# Side-chain preferences of a nanobody designed against ThiS

The target was the sulfur carrier protein ThiS.

Target sequence: MQLTVNGEKKESQAKTIQALLDELGIESKVMAAAVNMNVIKKEQWENYKLEQNDKVEFLQFVGGGA

Starting nanobody, numbered sequentially along its chain: QVQLVESGGGLVQAGGSLRLSCAASGFTFKIIIMGWYRQAPGKQRELVAAINIDGDTNYADFVKGRFTISRGNAKNTVYLQMNSLSVEDTAVYYCATIVQDLRIRRFLQYWGQGTQVTVSS

Computed backbone of the complex, before any changes:
Amino acid sequence: MQLTVNGEKKESQAKTIQALLDELGIESKVMAAAVNMNVIKKEQWENYKLEQNDKVEFLQFVGGGA
Amino acid sequence: QVQLVESGGGLVQAGGSLRLSCAASGFTFKIIIMGWYRQAPGKQRELVAAINIDGDTNYADFVKGRFTISRGNAKNTVYLQMNSLSVEDTAVYYCATIVQDLRIRRFLQYWGQGTQVTVSS
Repeated sequence: MQLTVNGEKKESQAKTIQALLDELGIESKVMAAAVNMNVIKKEQWENYKLEQNDKVEFLQFVGGGA
Repeated sequence: QVQLVESGGGLVQAGGSLRLSCAASGFTFKIIIMGWYRQAPGKQRELVAAINIDGDTNYADFVKGRFTISRGNAKNTVYLQMNSLSVEDTAVYYCATIVQDLRIRRFLQYWGQGTQVTVSS
């Protein structure tokens, strides 16, 4: 299915938020996730089913600088 | 716009403690993540600690259990309790936040102006 992840279109086989995090290898860095601007609690990431064209945002603090 | 105001910095002797505070204010925003960075002279800014809306925390390895991040009852305030301070902890400490901006429907990161922490031996 096609998703938008942090503003970039991505073709993915992931069916859930957790599966997408595993595919990207970023779970240890991510402190929040949202789908279509709805923040999804971490306890729900395993069971939240992604749909075609979902807009996914993974939120983390990045390095310093202005 | 979100404004972040830090307080609690100052001069402290090695082995001592300080508690930093940061308050976020603004319109039409929801706070998602709050945290602290620091920057010592001649070094890159580095993450110290972060906390999300569910209370999950993340600490840099150099913290080694000495610092504790927490949120205030109003959820727009974050604290950093710093214990067992050493001269290596001397830096400007910056509050940072990621918010959901409800007007433009985006997630944005904001920084405070920083508060100086100086640890003397």

All structures and binding effects described here were computed, and none was measured.

## 1. Variant I53V

The CDR2 swap I53V was predicted to be tolerated, and the starting design remained the baseline. Binder I53 had only grazed target V39, and the shorter valine made no stable contact with ThiS. The lost methyl group had probably contributed little at this edge of the interface.

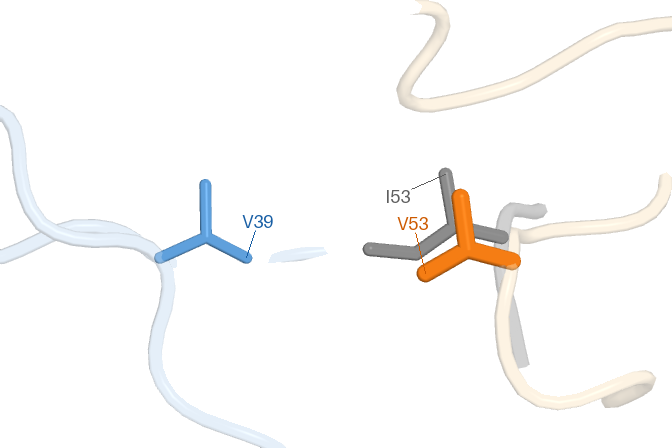
I53V near target V39, with the old side chain in gray, the new one in orange and the target in blue. Each close-up shows one of several predicted models, with close polar atoms joined by dashes; the description keeps to bonds found in a majority of the models.

## 2. Variant G35Q, F107Y

Combining G35Q in CDR1 with F107Y in CDR3 was predicted to be damaging, and neither swap was kept. Binder G35 had lain just within reach of target F61, while binder F107 had rested against target A34, M37, V39, E57 and L59. The variant could not be placed reliably on ThiS. Glutamine may have crowded F61, or the tyrosine hydroxyl may have suited the largely nonpolar patch poorly, but the two effects could not be separated.

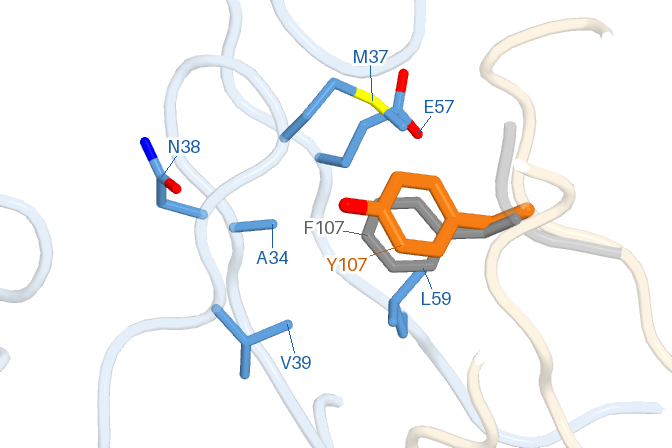
F107Y with target A34, M37, N38, V39, E57 and L59.

## 3. Variant I32V

In CDR1, I32V was predicted to be neutral, so the baseline stood. The binder's isoleucine had brushed target A32, V39 and L59, whereas valine settled against V39. Both side chains are nonpolar and branch at the β-carbon, which may explain why one could stand in for the other.

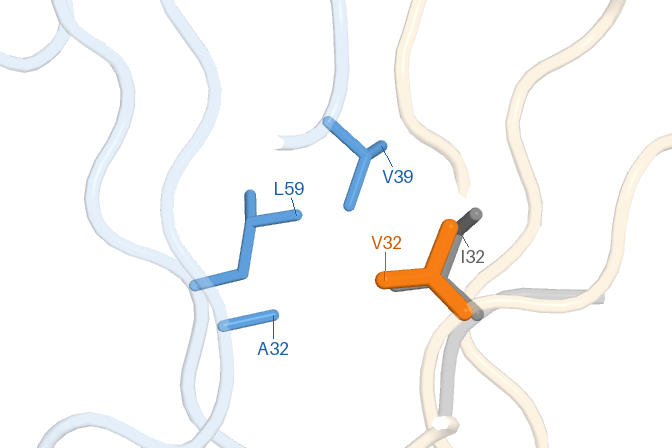
I32V beside target A32, V39 and L59.

## 4. Variant M34I, F107N

The variant carrying M34I in CDR1 and F107N in CDR3 was predicted to be severely damaging and was discarded. Binder M34 had made only glancing contact with target F61, in contrast to the broad contact of binder F107 around target M37 and L59. No dependable model of the new complex emerged. Replacing an aromatic ring with a small polar amide would be expected to leave that patch poorly covered, although M34I may have shared the responsibility.

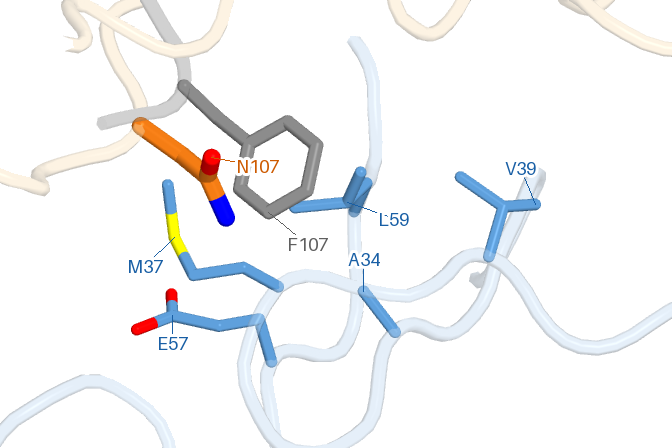
F107N with target A34, M37, V39, E57 and L59.

## 5. Variant N58S

N58S, in CDR2, was predicted to be tolerated but was not adopted. Serine lay against target M31, as the binder's asparagine had done. This contact apparently did not depend on the amide group.

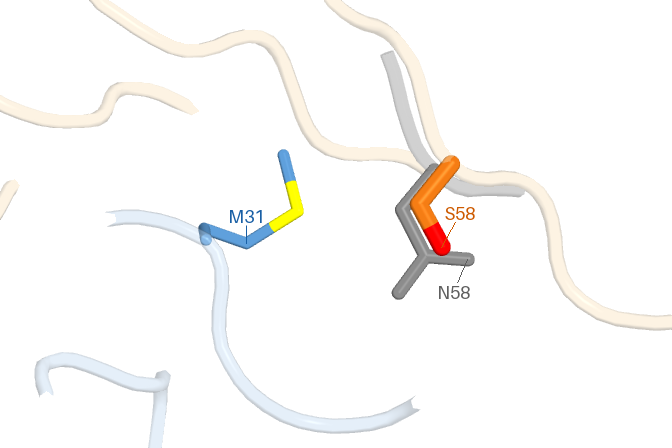
N58S next to target M31.

## 6. Variant I32W, T57I

Together, I32W in CDR1 and T57I in CDR2 were predicted to be damaging, leaving the baseline unchanged. Both original residues had been peripheral, with binder I32 skimming target A32, V39 and L59, and binder T57 skimming target M31. The variant had no trustworthy bound arrangement. Tryptophan may have been too bulky for the site, but its effect was not isolated from that of T57I.

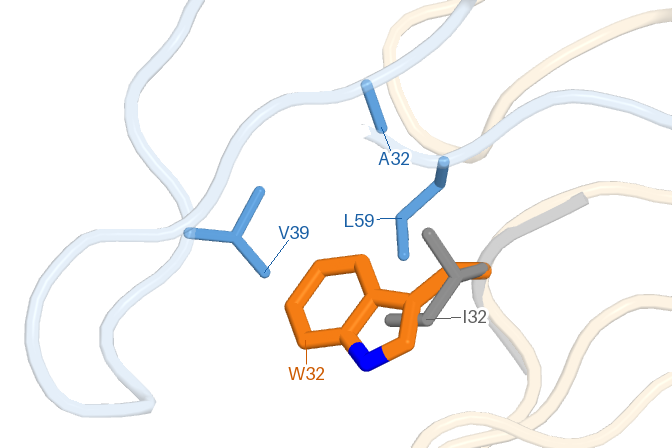
I32W beside target A32, V39 and L59.

## 7. Variant Q100I

The single CDR3 swap Q100I was predicted to be damaging and was set aside. Binder Q100 had leaned on target M37 and formed a hydrogen bond to its backbone. With isoleucine, the nanobody's position on ThiS became uncertain. An isoleucine side chain cannot make that bond, and it also adds bulk close to the loop's backbone, so either its chemistry or its shape could have been responsible.

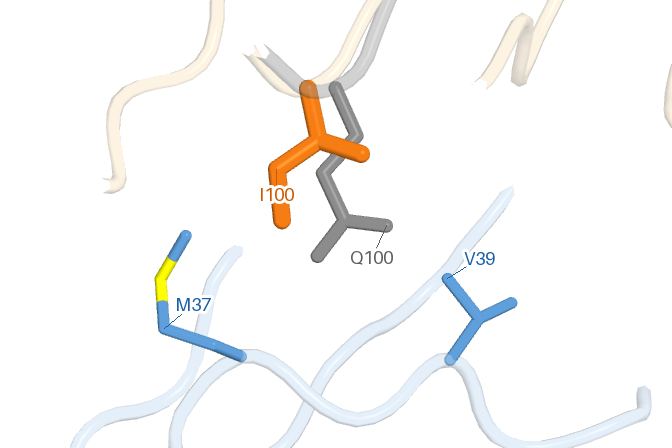
Q100I near target M37 and V39.

## 8. Variant I32Q, D54P

Pairing I32Q in CDR1 with D54P in CDR2 was predicted to be damaging, and the baseline was retained. Binder Q32 rested on target V39, while proline gave up the faint contacts of binder D54 with target K41 and K42. Elsewhere, binder F107 lost target V39, and the hydrogen bond to the backbone of target V62 passed from binder Y37 to Q109. Possible costs included removing a negative charge near two lysines, constraining the loop and placing an amide on a nonpolar surface.

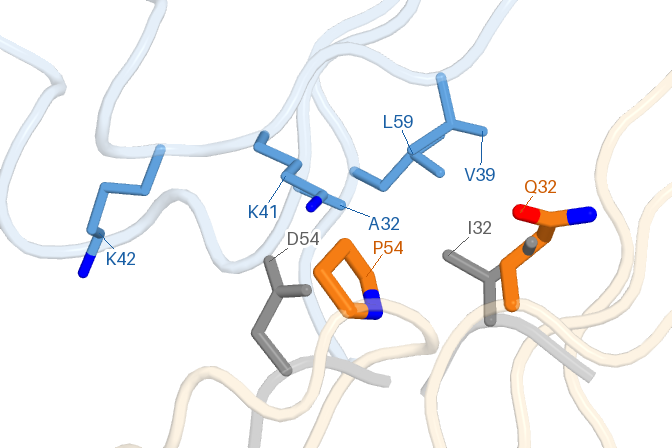
I32Q and D54P with target A32, V39, K41, K42 and L59.

## 9. Variant N58M

The CDR2 swap N58M was predicted to be neutral and was not carried forward. Methionine preserved the contact with target M31 and reached target K29, while binder I32 closed in on target L59. These added contacts brought no evident gain in predicted binding.

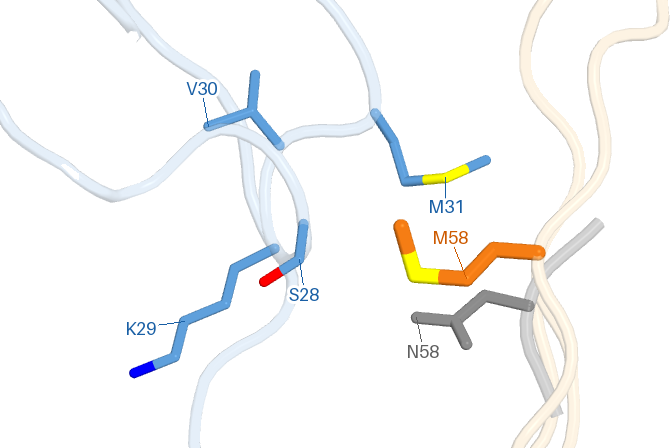
N58M alongside target S28, K29, V30 and M31.

## 10. Variant N52T, D56Y

Two CDR2 swaps, N52T and D56Y, were jointly predicted to be advantageous, and this variant became the baseline. Binder N52 had hydrogen-bonded to the backbone of target M31, whereas threonine simply sat against that residue. Binder D56 had scarcely reached target M31 and K42, but tyrosine lay against both and hydrogen-bonded to K42. An aromatic ring with a polar tip plausibly suited these long, flexible side chains, although this variant alone could not apportion the credit.

Beyond CDR2, binder I32 engaged target V39 and framework Y37 reached target G64. Binder Q109 also took over from Y37 in bonding to the backbone of target V62.

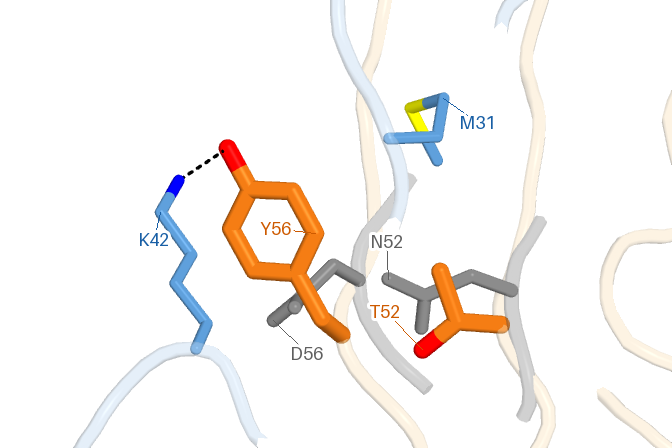
N52T and D56Y with target M31 and K42.

## 11. Variant A50F, Q109Y

Adding A50F in CDR2 and Q109Y in CDR3 to the new baseline was predicted to be damaging, so both were dropped. Binder position 50 stayed on target M31, which gained binder L47 as a partner but lost binder T52. Binder Y109 kept target F61 and added target Q60, bonding to the backbone of Q60 instead of V62. Binder I33 and Y37 lost target L59 and G64, respectively. One or both of the larger side chains may have shifted their neighbours out of place.

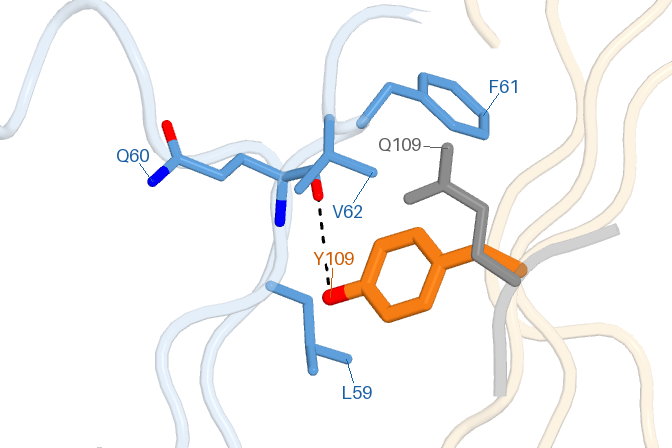
Q109Y beside target L59, Q60, F61 and V62.

## 12. Variant N58Q

Lengthening the CDR2 amide through N58Q was predicted to be tolerated, without displacing the baseline. Glutamine maintained the contact with target M31, and the binder's framework Q44 picked up target G65. Taken with the serine and methionine variants, this suggested that position 58 was permissive in both length and polarity.

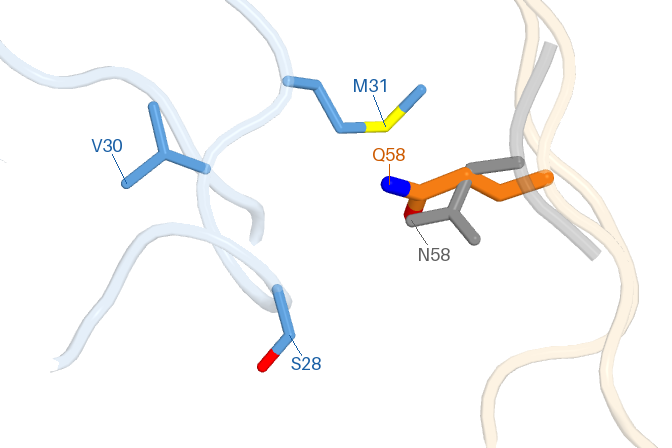
N58Q near target S28, V30 and M31.

## 13. Variant F107I

On its own, the CDR3 swap F107I was predicted to be damaging, and phenylalanine was retained. Isoleucine still met target M37 and L59 but no longer covered A34, V39 or E57. Binder I98 also lost target Q60, and the bond to the target V62 backbone returned from binder Q109 to Y37. Hydrophobicity alone therefore seemed insufficient at position 107, where the broad, flat ring spanned more of the target's surface.

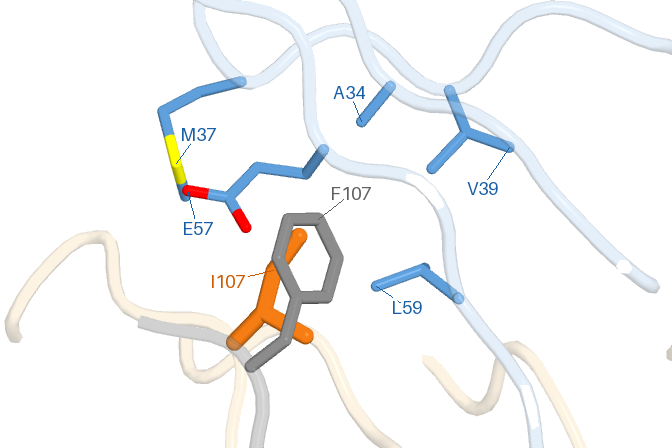
F107I with target A34, M37, V39, E57 and L59.

## 14. Variant I33R, Y56F

I33R in CDR1, made together with Y56F in CDR2, was predicted to be strongly damaging, and the pair was rejected. Binder I33 had nestled among target M31, A32, L59 and F61, while binder Y56 had contacted target M31 and hydrogen-bonded to K42. The new contacts could not be established with confidence. A long, charged arginine would be expected to fit the nonpolar cluster badly, but phenylalanine also lacked the tyrosine hydroxyl, and neither swap was tested alone.

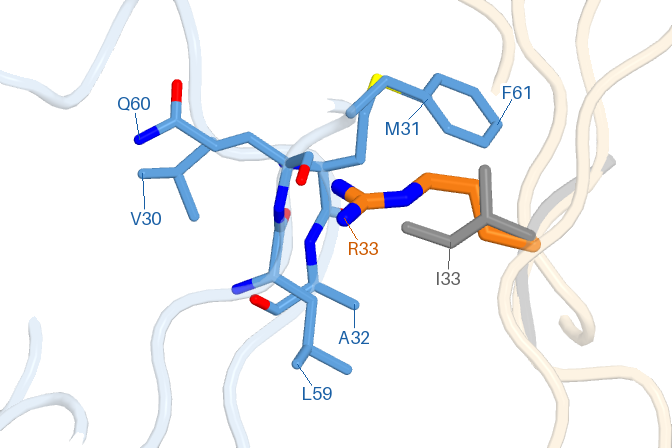
I33R, overlaid on the baseline's pose, with target V30, M31, A32, L59, Q60 and F61.

## 15. Variant M34Y

The CDR1 swap M34Y was predicted to be neutral and was not taken up. Tyrosine, like methionine, only brushed target F61, and binder N58 lost its contact with target M31 at no apparent cost. Tolerance of so different a side chain hinted that F107N had been the costlier partner of M34I, without proving it.

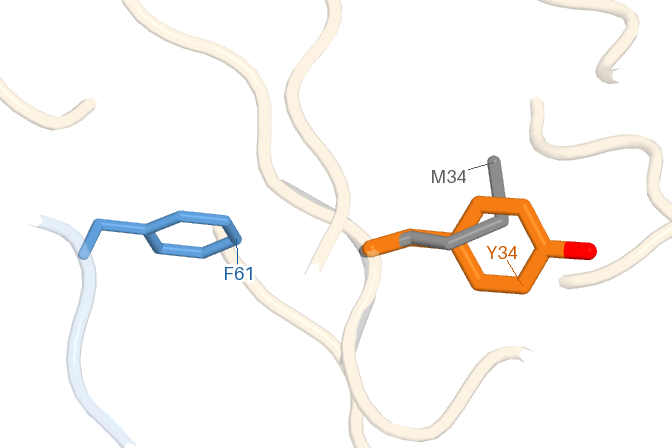
M34Y near target F61.

## 16. Variant I32L

I32L, in CDR1, was predicted to be damaging, and the baseline held. Leucine rested on target V39 just as isoleucine had, so the local contact did not explain the result. Farther away, binder Y37 lost target G64, binder I98 lost target Q60, and Y37 replaced binder Q109 in bonding to the target V62 backbone. Since valine had been tolerated in the starting design, β-branching at position 32 may have helped to seat the nanobody.

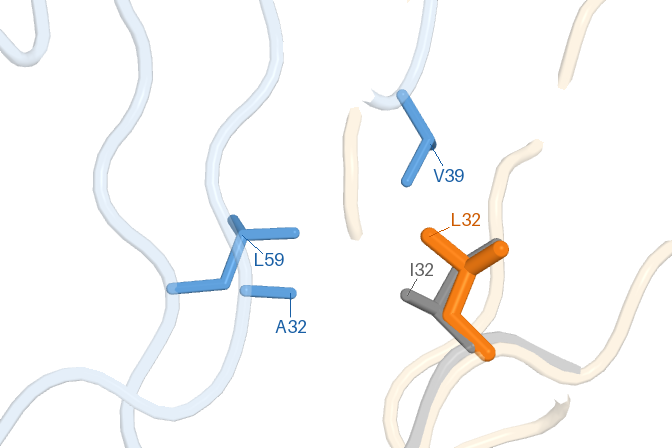
I32L beside target A32, V39 and L59.

## 17. Variant T28G, T52N

T28G in CDR1 and the CDR2 reversion T52N were together predicted to be tolerated, and the baseline kept both threonines. Binder position 28 had no lasting contact with ThiS in either form. Binder N52 lay against target M31 and recovered its backbone hydrogen bond, while binder I32 lost target V39. Because undoing N52T made little difference here, D56Y was the likelier source of the earlier gain.

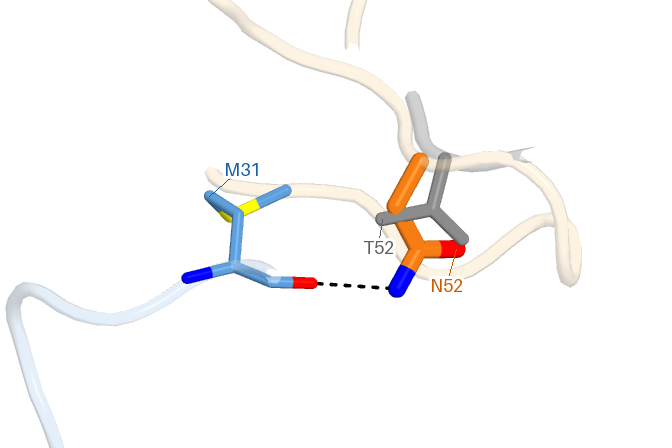
T52N next to target M31.

## 18. Variant A96V

At the base of CDR3, A96V was predicted to be advantageous and entered the baseline. Both alanine and valine contacted target F61, and no contacts were gained or lost elsewhere. The two additional methyl groups probably filled space beside the aromatic ring, making an existing nonpolar contact more snug.

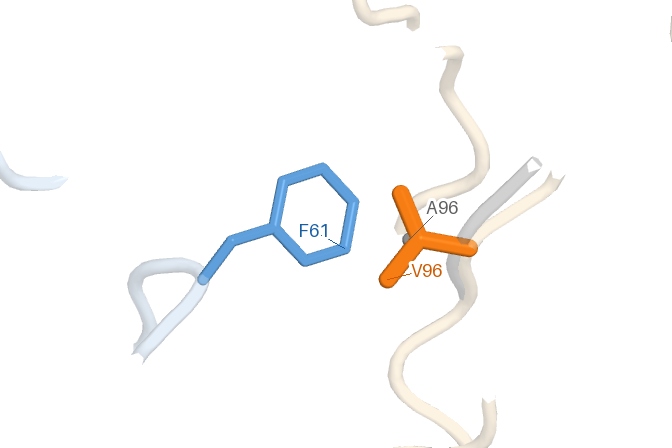
A96V against target F61.

## 19. Variant I53F, Q100L

The combination of I53F in CDR2 and Q100L in CDR3 was predicted to be advantageous, and both swaps were kept. Binder I53 had made no persistent contact in the baseline, whereas phenylalanine reached target V39 and K41. Its neighbour, binder D54, gained a hydrogen bond to the backbone of target K42. Binder L100, by contrast, gave up glutamine's bond to the target M37 backbone and only grazed that residue.

The contacts pointed to I53F as the source of the gain, with its ring plausibly covering the valine and the hydrocarbon portion of the lysine. Neither swap was isolated, however, so leucine may have helped, made no difference or imposed a cost that was outweighed.

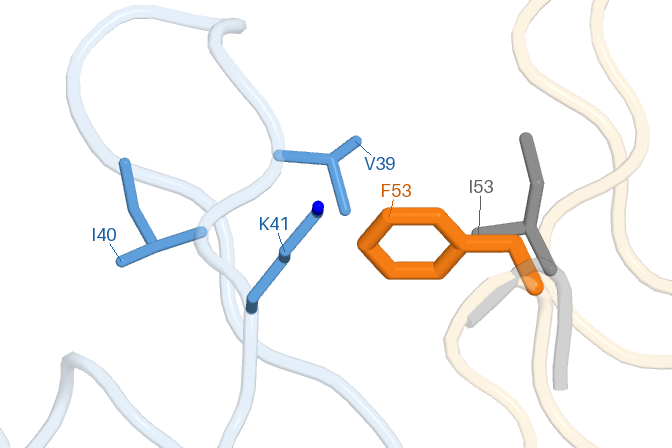
I53F with target V39, I40 and K41.

## The resulting design

Variant 19 was the best design overall, carrying N52T, I53F, D56Y, A96V and Q100L. It was predicted to be far better than the starting nanobody, although confidence in its modelled interface was only moderate.

Final sequence: QVQLVESGGGLVQAGGSLRLSCAASGFTFKIIIMGWYRQAPGKQRELVAAITFDGYTNYADFVKGRFTISRGNAKNTVYLQMNSLSVEDTAVYYCVTIVLDLRIRRFLQYWGQGTQVTVSS

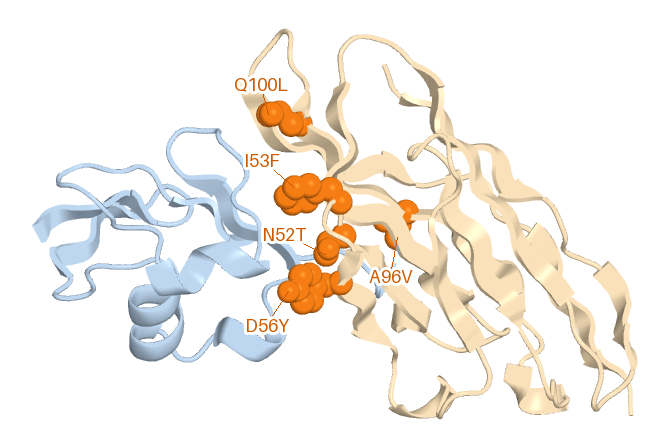
The whole final complex, with ThiS in pale blue, the nanobody in pale orange and the side chains that differ from the start as orange spheres.

## What the predictions favored against ThiS

The predictions favored a closely fitted nonpolar core. Binder I33 sat among target M31, A32, L59 and F61, and binder Y37, L47, V96, I98 and Q109 also gathered around F61, with valine preferred to alanine at position 96. Phenylalanine was the best residue tried at binder position 107, where it spanned target A34, M37, V39, E57 and L59.

In CDR2, the favored designs placed aromatic side chains at positions 53 and 56, against target V39, K41 and K42, although each arrived with a second swap. In the final model, binder Y56 rested on target K42 without its earlier hydrogen bond, while binder D54 and Q109 bonded to the backbones of target K42 and V62, respectively. Binder position 32 did best with isoleucine or valine, position 52 accepted threonine or asparagine, and position 58 tolerated every swap tried.

The binder swaps disfavored on their own were F107I, I32L and Q100I. Paired swaps argued, less directly, against a charge at position 33, added polarity at 107, glutamine or tryptophan at 32, proline at 54 and extra bulk at 35, 50 or 109. The largest predicted losses came in variants that put arginine in place of binder I33 or asparagine in place of binder F107, so the predictions most strongly favored keeping these two positions nonpolar.